The target is Lct14, from Streptomyces, possibly a single domain of it: MARQSRAIRTREALEQSAAEVFAREGFVRASLPLISQAAGVSRGALHFHFGSKDDLARAIEKEAGARMERVLARVQENQGRAALQLVVDATHGLMEGVANDAVVRAGFRLDADVARESSVDLWGRWRAWVRAMLVRAERSGGAGGPGCPGSRRGARSSWP

The starting design is an 89-residue minibinder: SEEEEDEKEAKEALEIIESFRNGASPIEVFPFVLQILIEIIALFMMQKKRREKKMALIKKYVKELLKSPNPKAREAGRIVIDFVEKYFG

This is the structural model for those sequences.
């Protein structure tokens, strides 16, 4: 019990410190020695919990994804609200997350990092969610028909 | 280069905003504002110097939207400026 609780707190300290470092530096520049030092944990203990920097980054991306999904789910609980207002509210929720939660900030930073392929695709999930709201508004609002083609994960368009 | 891509993007955005004024725009205001909201999180996370350059463009878009005779364009401008003031002011 006490040994398991200490290990959990050590892992949480490592994740928090890693999130702060990844959010600031990105994946390539992030330093495992700096992360362990900031967490107050030896490098041996860091390697016990995470086999590599990539494993640590994947753990952070997974948790950031879960936090984003909770924001989006909470916004959608207000079923009477128009699609544009849902997108506005979700954008506020994610901005608050990026501003105040190093895990969320790190997840978006790591997902955008060209040096590695993201397993969670936070940016892709965010874009897809917003486009689903556009489709919802077009079906319910009778706007001038669908005007915005979907975008793929690897393709970008400047404007709709 | 990033600067050249930004200039192209800005030219396209301003042309779209101008098209809202005559009511015959091929792109509706709603999809346009949603694209800005998609990217505003990335703006918040950019390096300060690049963020300032992008923010100057966003403020130009807001200025043109707020001047539009199209009430949906004015509403879009108010939505965007609220985010700018809250998170970047």
């Amino acid at each position: 019990m006490a040994r398991q609780s200490r290990a959990i707190r050590t892992r949480e300290a490592l994740e928090q410190s890693a999130a702060e470092v990844f959010a600031r530096e990105g994946f390539v520049r992030a330093s495992l020695p700096l992360i362990s030092q900031a967490a107050g944990v030896s490098r041996g203990a860091l390697h016990f919990h995470f086999g590599s920097k990539d494993d640590l980054a994947r753990a952070i991306e997974k948790e950031a994804g879960a936090r984003m999904e909770r924001v989006l789910a909470r916004v959608q609980e207000n079923q009477g609200r128009a699609a544009l207002q849902l997108v506005v509210d979700a954008t506020h929720g994610l901005m608050e997350g990026v501003a105040n939660d190093a895990v969320v900030r790190a997840g978006f930073r790591l997902d955008a990092d060209v040096a590695r392929e993201s397993s969670v695709d936070l940016w892709g999930r965010w874009r897809a969610w917003v486009r689903a709201m556009l489709v919802r508004a077009e079906r319910s609002g009778g706007a001038g028909g669908p005007g915005c083609p979907g975008s793929r994960r690897g393709a970008r368009s400047s404007w709709p | 280069s990033e600067e050249e891509e930004d200039e192209k993007e800005a030219k396209e955005a301003l042309e779209i905003i101008e098209s809202f004024r005559n009511g015959a725009s091929p792109i509706e205001v709603f999809p346009f504002v949603l694209q800005i909201l998609i990217e505003i999180i990335a703006l918040f996370m950019m390096q300060k110097k690049r963020r300032e350059k992008k923010m100057a463009l966003i403020k130009k878009y807001v200025k043109e939207l707020l001047k539009s005779p199209n009430p949906k364009a004015r509403e879009a401008g108010r939505i965007v400026i609220d985010f700018v003031e809250k998170y970047f002011g």

The site on the target combines a largely hydrophobic helical surface, including Leu84, Val88, Met95, Val98, Trp123, Trp126 and Leu134, with a loop carrying Ser158, Trp159 and Pro160. His92, Arg105 and Arg127 add polar groups. The binder lays its second helix across this surface, with its first, third and fourth helices also in contact.

All structures and effects on binding here are computed predictions, not measurements. Each variant is built on, and compared with, the best design so far: the baseline.

## Variant 1: positions 30 and 45

The p.Phe30Tyr/p.Met45Leu variant, set against the starting design, is predicted to be a stronger binder. Both side chains, in helix 2, end up touching less. Tyr30 keeps the target's Leu84 but gives up Ala83, Leu134 and Ala137, while Leu45 keeps Val98 and Arg105 but leaves Phe108 and Arg109. Elsewhere, the binder's Ile40 reaches the target's Met95, and its Tyr87 loses a hydrogen bond to Glu96. These contacts don't readily explain the gain. Both changes enter the baseline.

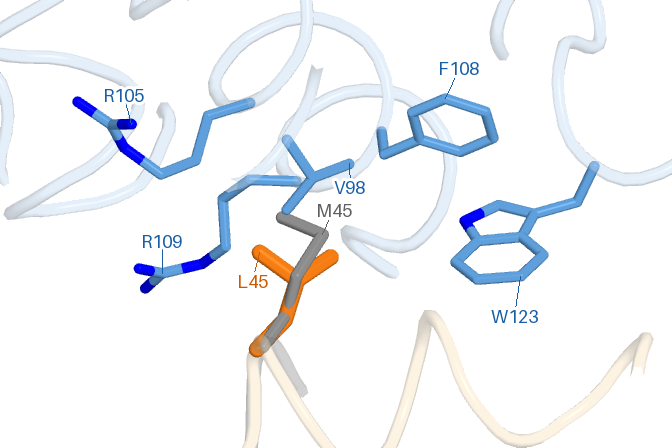
The p.Met45Leu change near the target's Val98, Arg105 and Phe108, with the old side chain gray, the new one orange and target residues blue. The close-ups each come from a single predicted structure, whose polar contacts are dashed; some don't hold up in repeat predictions, and the text doesn't count them.

## Variant 2: positions 9, 35 and 41

Against the baseline, p.Glu9Gln/p.Gln35Asp/p.Ile41Leu loses heavily on predicted affinity. Gln9 drops the backbone hydrogen bond and packing that Glu9 has with the target's Trp159. Asp35 trades Trp159 and Pro160 for a salt bridge to Arg131, and Leu41 leaves Trp126 for Val98 and Phe108. The binder shifts, and its Ile16 and Phe32 also lose Trp159. Letting go of that large ring is a plausible cause, so the baseline stands.

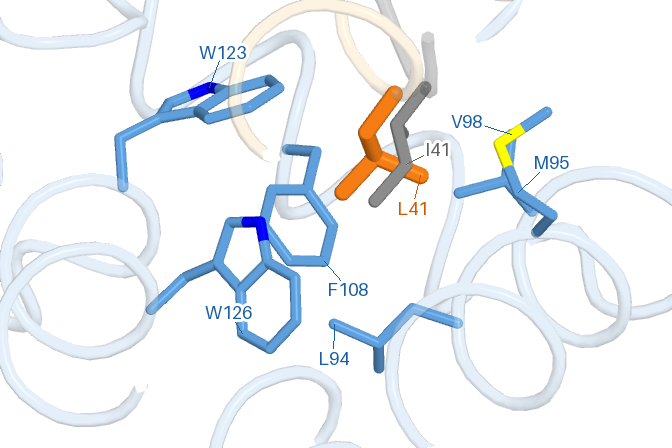
The p.Ile41Leu change among the target's Leu94, Met95, Val98, Phe108, Trp123 and Trp126.

## Variant 3: positions 34, 38 and 44

The thing to know about p.Leu34Ala/p.Ile38Glu/p.Phe44Pro is that it strengthens the modelled interaction. Ile38 lies against the target's Arg127 and Val130. Its replacement, Glu38, rests on Trp123 and Arg127 and takes over the salt bridge to that arginine from the binder's Glu39.

The other side chains shrink. Ala34 only grazes the target's Val130 and Leu134, where leucine sits against both and Val87. Pro44 keeps Val98 but loses Met95 and Ala99. Charge pairing and reduced bulk may let helix 2 settle differently, though their contributions can't be separated. All three changes join the baseline.

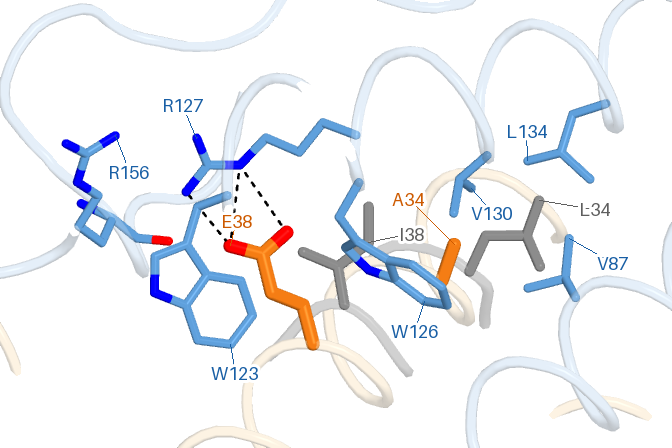
The p.Ile38Glu and p.Leu34Ala changes beside the target's Trp123, Arg127, Val130 and Leu134.

## Variant 4: positions 72 and 87

With p.Lys72His/p.Tyr87His, the binder is expected to hold the target more loosely. Position 72, in helix 4, has no lasting contact either way. Further along that helix, His87 keeps tyrosine's hydrogen bond to the target's His92 and its contact with Met95, but stops nestling against His92. The smaller ring may fit less well, although the binder also moves. Neither change is kept.

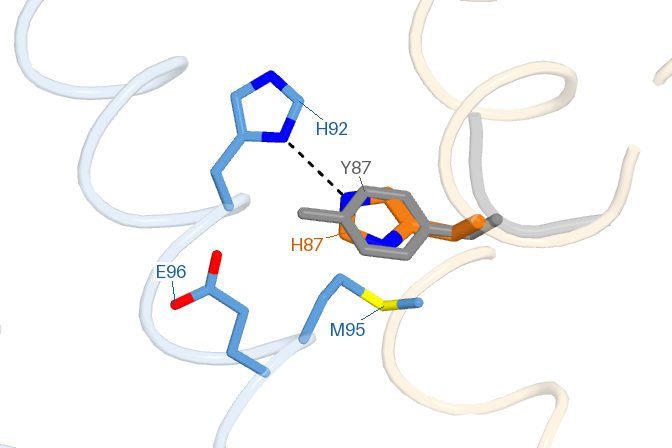
The p.Tyr87His change near the target's His92, Met95 and Glu96.

## Variant 5: positions 31 and 75

The p.Pro31Ala/p.Glu75Gln variant comes out as a roughly equivalent binder in the prediction. Alanine weakens Pro31's contact with the target's Leu134, and Gln75 loses a faint touch on Leu84. The binder's Ile27 picks up Leu134 and Glu138, perhaps compensating. The baseline is unchanged.

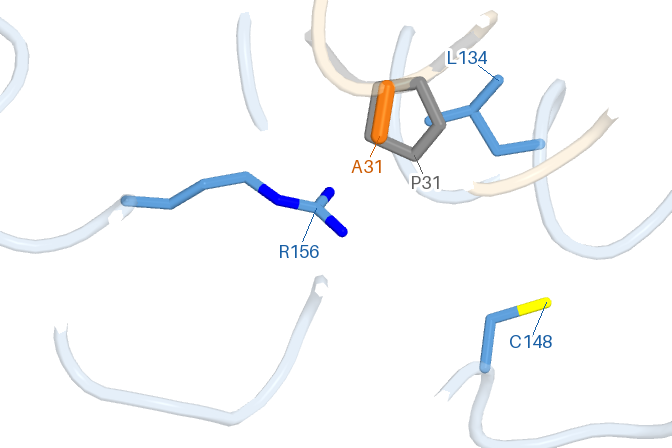
The p.Pro31Ala change with the target's Leu134, Cys148 and Arg156.

## Variant 6: positions 57 and 87

Against the baseline, p.Leu57Asp/p.Tyr87His ties on predicted affinity. Position 57, in helix 3, stays off the target. His87 again keeps the hydrogen bond to the target's His92 but loses the packing against it, so that loss isn't always costly. The binder's Ile40 and Ile41 leave Met95, while its Ile16 and Pro31 reach the target's Trp159 and Pro160, respectively. Nothing carries forward.

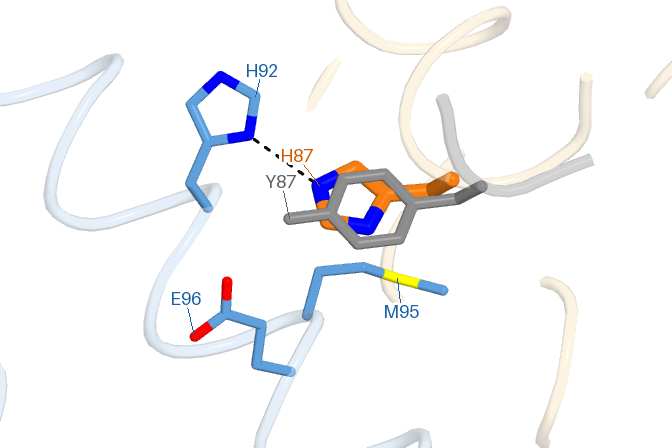
The p.Tyr87His change beside the target's His92, Met95 and Glu96.

## Variant 7: positions 15, 68 and 75

The p.Glu15Lys/p.Ser68Asn/p.Glu75Gln combination leaves the computed interaction about where it is. Position 15 in helix 1 and position 68 in a loop have no persistent contact before or after, and Gln75 brushes the target's Leu84 just as glutamate does. Polar swaps this peripheral may simply have little to act on. The baseline stays.

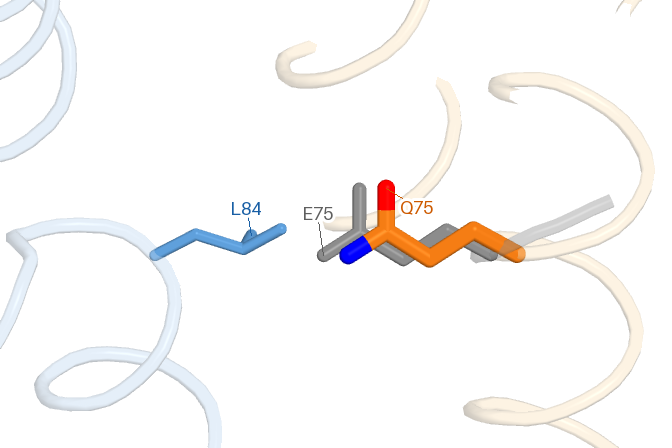
The p.Glu75Gln change near the target's Leu84.

## Variant 8: positions 31, 72 and 87

As for p.Pro31Ala/p.Lys72His/p.Tyr87His, it is predicted to bind far more loosely. His72 stays clear of the target and His87 retains tyrosine's contacts, but Ala31 hardly reaches the target's Leu134. The binder's Ile40 also loses Met95, and its Phe83 loses the target's Val88. Only Ala31 distinguishes this from variant 4, so a change tolerated in variant 5 appears costly in different company. The variant is dropped.

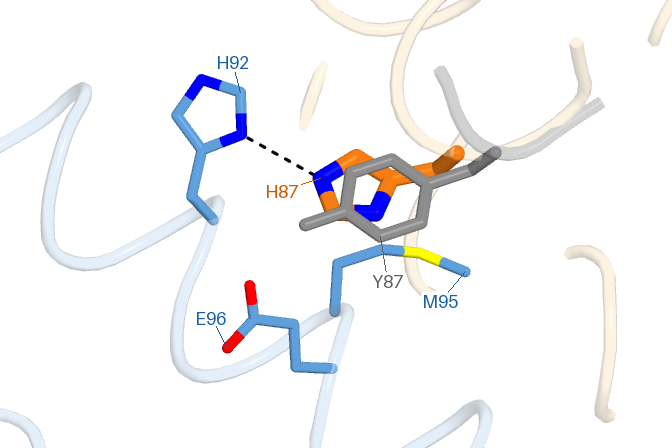
The p.Tyr87His change shown with the target's His92, Met95 and Glu96.

## Variant 9: positions 12 and 28

Set against the baseline, p.Glu12Arg/p.Glu28Leu is modelled as an equivalent binder. Glu12 merely skims the target's Trp159, whereas the longer Arg12 hydrogen-bonds to the backbone of Pro160. Loop position 28 remains out of contact. The new bond may have to compete with water, which would limit its value. Neither change is adopted.

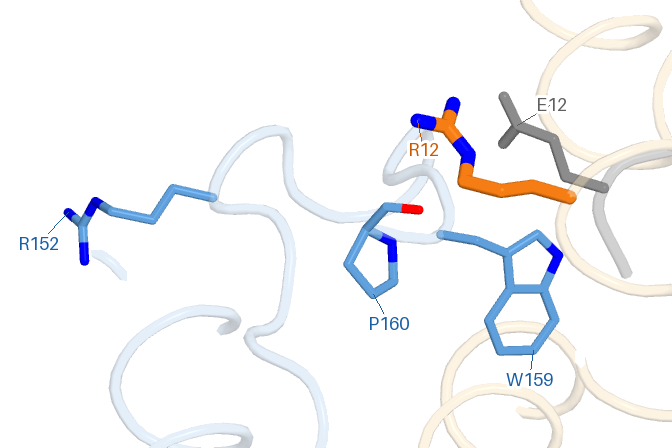
The p.Glu12Arg change near the target's Arg152, Trp159 and Pro160.

## Variant 10: positions 31, 40 and 87

The p.Pro31Ala/p.Ile40Leu/p.Tyr87His variant draws level on predicted affinity. Ala31 and Leu40 loosen their holds on the target's Leu134 and Met95, respectively, while His87 preserves tyrosine's contacts. Neighbours may fill in: the binder's Ile27 reaches Leu134 and its Pro44 reaches Met95. Ala31 and His87 can therefore coexist without the penalty of variant 8. The baseline holds.

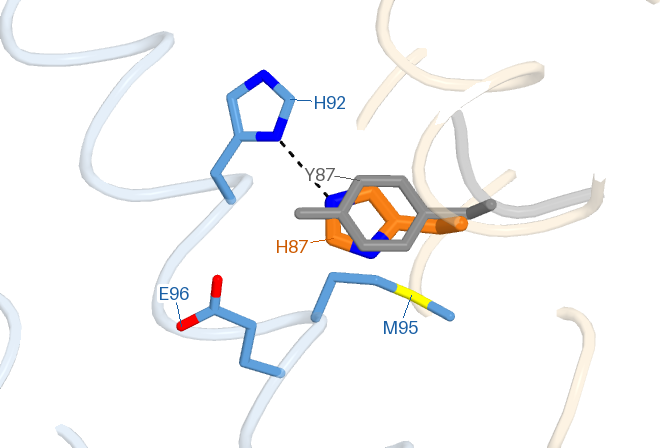
The p.Tyr87His change alongside the target's His92, Met95 and Glu96.

## Variant 11: positions 31 and 39

The p.Pro31Ile/p.Glu39Gln pair has little effect on the modelled interaction. Despite its size, Ile31 makes less contact with the target's Leu134 than proline does, and the binder's Ile27 again steps in. Gln39 loses Glu39's contact with the target's Trp159, suggesting that this particular contact is dispensable. The baseline is retained.

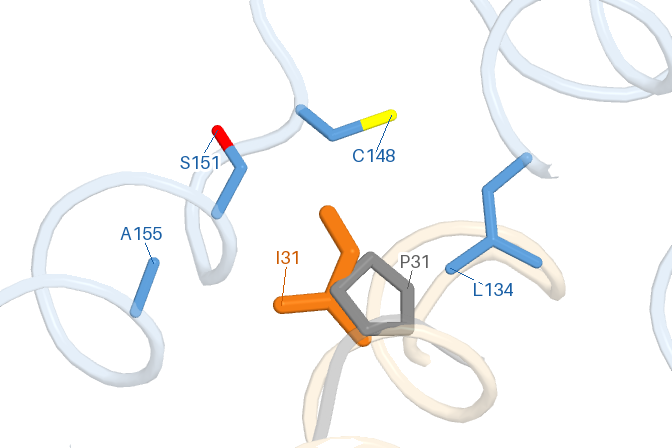
The p.Pro31Ile change with the target's Leu134, Cys148, Ser151 and Ala155.

## Variant 12: positions 13 and 61

With p.Ala13Pro/p.Tyr61Glu, predicted binding is looser. Ala13 in helix 1 and Tyr61 in helix 3 both lie against the target's Trp159, and neither replacement does. Proline can distort a helix, and glutamate puts a charge where an aromatic ring meets the tryptophan. Either could explain the loss, and both are discarded.

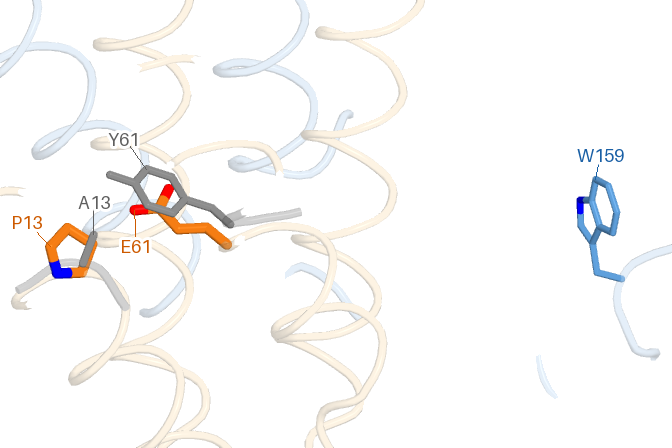
The p.Ala13Pro and p.Tyr61Glu changes around the target's Trp159.

## Variant 13: positions 7, 21 and 87

The p.Glu7Lys/p.Arg21Glu/p.Tyr87His variant is predicted to be a much weaker binder. Both charge reversals sit in helix 1, without direct target contact. His87 still touches the target's His92 but loses the hydrogen bond and the contact with Met95. As the binder shifts, its Ile41 also leaves Met95 and its Phe83 leaves Thr91. The damage seems spread across the helical surface, and the baseline stands.

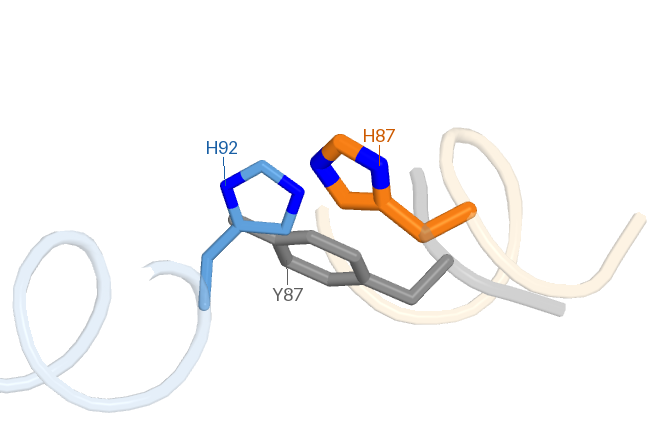
The p.Tyr87His change at the target's His92, with the old binder laid onto the new pose.

## Variant 14: positions 28 and 83

Against the baseline, p.Glu28Asp/p.Phe83Trp loses by a wide margin on computed affinity. Asp28 gains a hydrogen bond to the backbone of the target's Gly145. In helix 4, however, Phe83 fits against the target's Val88, Thr91 and His92, and tryptophan keeps only His92. The binder's Ile41 and Phe88 also lose Met95. The larger ring may be too bulky for this spot. Neither change is kept.

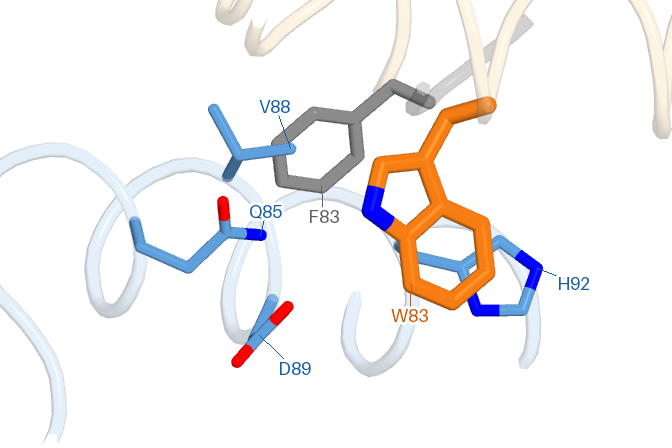
The p.Phe83Trp change near the target's Val88 and His92, with the old binder laid onto the new pose.

## Variant 15: positions 46, 75 and 87

The p.Met46Leu/p.Glu75Gln/p.Tyr87His combination sharply weakens the predicted interaction. Loop position 46 stays off the target, and position 75 still only brushes its Leu84. His87 keeps the hydrogen bond to the target's His92 but no longer rests against it or Met95. The lost packing may contribute, though histidine's mixed results suggest that context matters. The baseline remains.

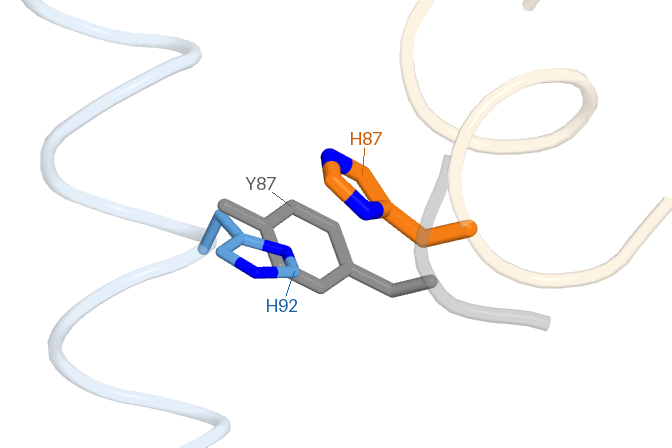
The p.Tyr87His change beside the target's His92, with the old binder laid onto the new pose.

## Variant 16: positions 9, 30 and 61

As for p.Glu9Ser/p.Tyr30Leu/p.Tyr61Trp, it is expected to bind far more loosely. The short Ser9 loses Glu9's hydrogen bonds and packing with the target's Ser158 and Trp159. Trp61, though aromatic, fails to keep tyrosine's contact with Trp159, and Leu30 trades the target's Leu84 for Leu134. As in variants 2 and 12, a loosened hold on Trp159 is a likely contributor. These changes are set aside.

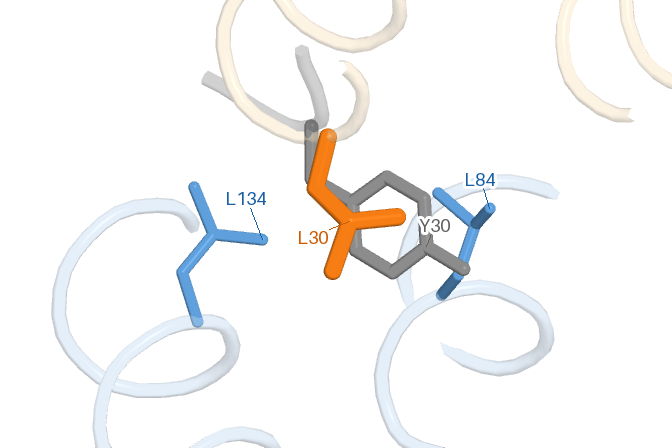
The p.Tyr30Leu change with the target's Leu84 and Leu134.

## What the predictions favor

The best design is variant 3, carrying p.Phe30Tyr/p.Leu34Ala/p.Ile38Glu/p.Phe44Pro/p.Met45Leu. It is predicted to bind far better than the start, with a confidently modelled interface.

Its sequence is: SEEEEDEKEAKEALEIIESFRNGASPIEVYPFVAQILEEIIALPLMQKKRREKKMALIKKYVKELLKSPNPKAREAGRIVIDFVEKYFG

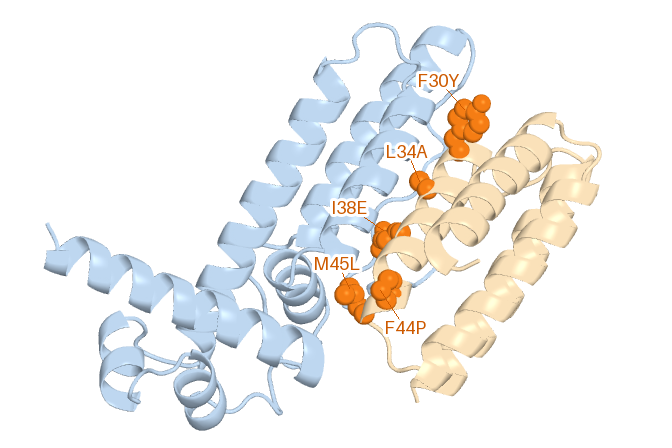
The final complex, with the target pale blue, the binder pale orange and side chains that differ from the start as orange spheres.

The predictions favor a binder that surrounds the target's Trp159, using Glu9 for hydrogen bonds to the loop, a small Ala13, and Phe32, Gln35, Ile36 and Tyr61 for packing. Every variant that alters position 9, 13, 35 or 61 fares worse, though always with other changes present.

Along helix 2, they favor an acidic residue at 38 facing the target's Arg127, and hydrophobic Ile41 against Leu94, Met95, Trp123 and Trp126. The binder's Tyr30 and Leu45 flank these, while compact side chains at 34 and 44 suffice. In helix 4, they favor Phe83 against the target's Val88, Thr91 and His92, and Tyr87 for both hydrogen bonding and packing at His92.

The models argue against stripping contacts from Trp159, and offer no support for tryptophan at binder position 61 or 83, or for histidine at 87, whose variants at best tie. New polar contacts at the margins bring no predicted gain in the variants that make them.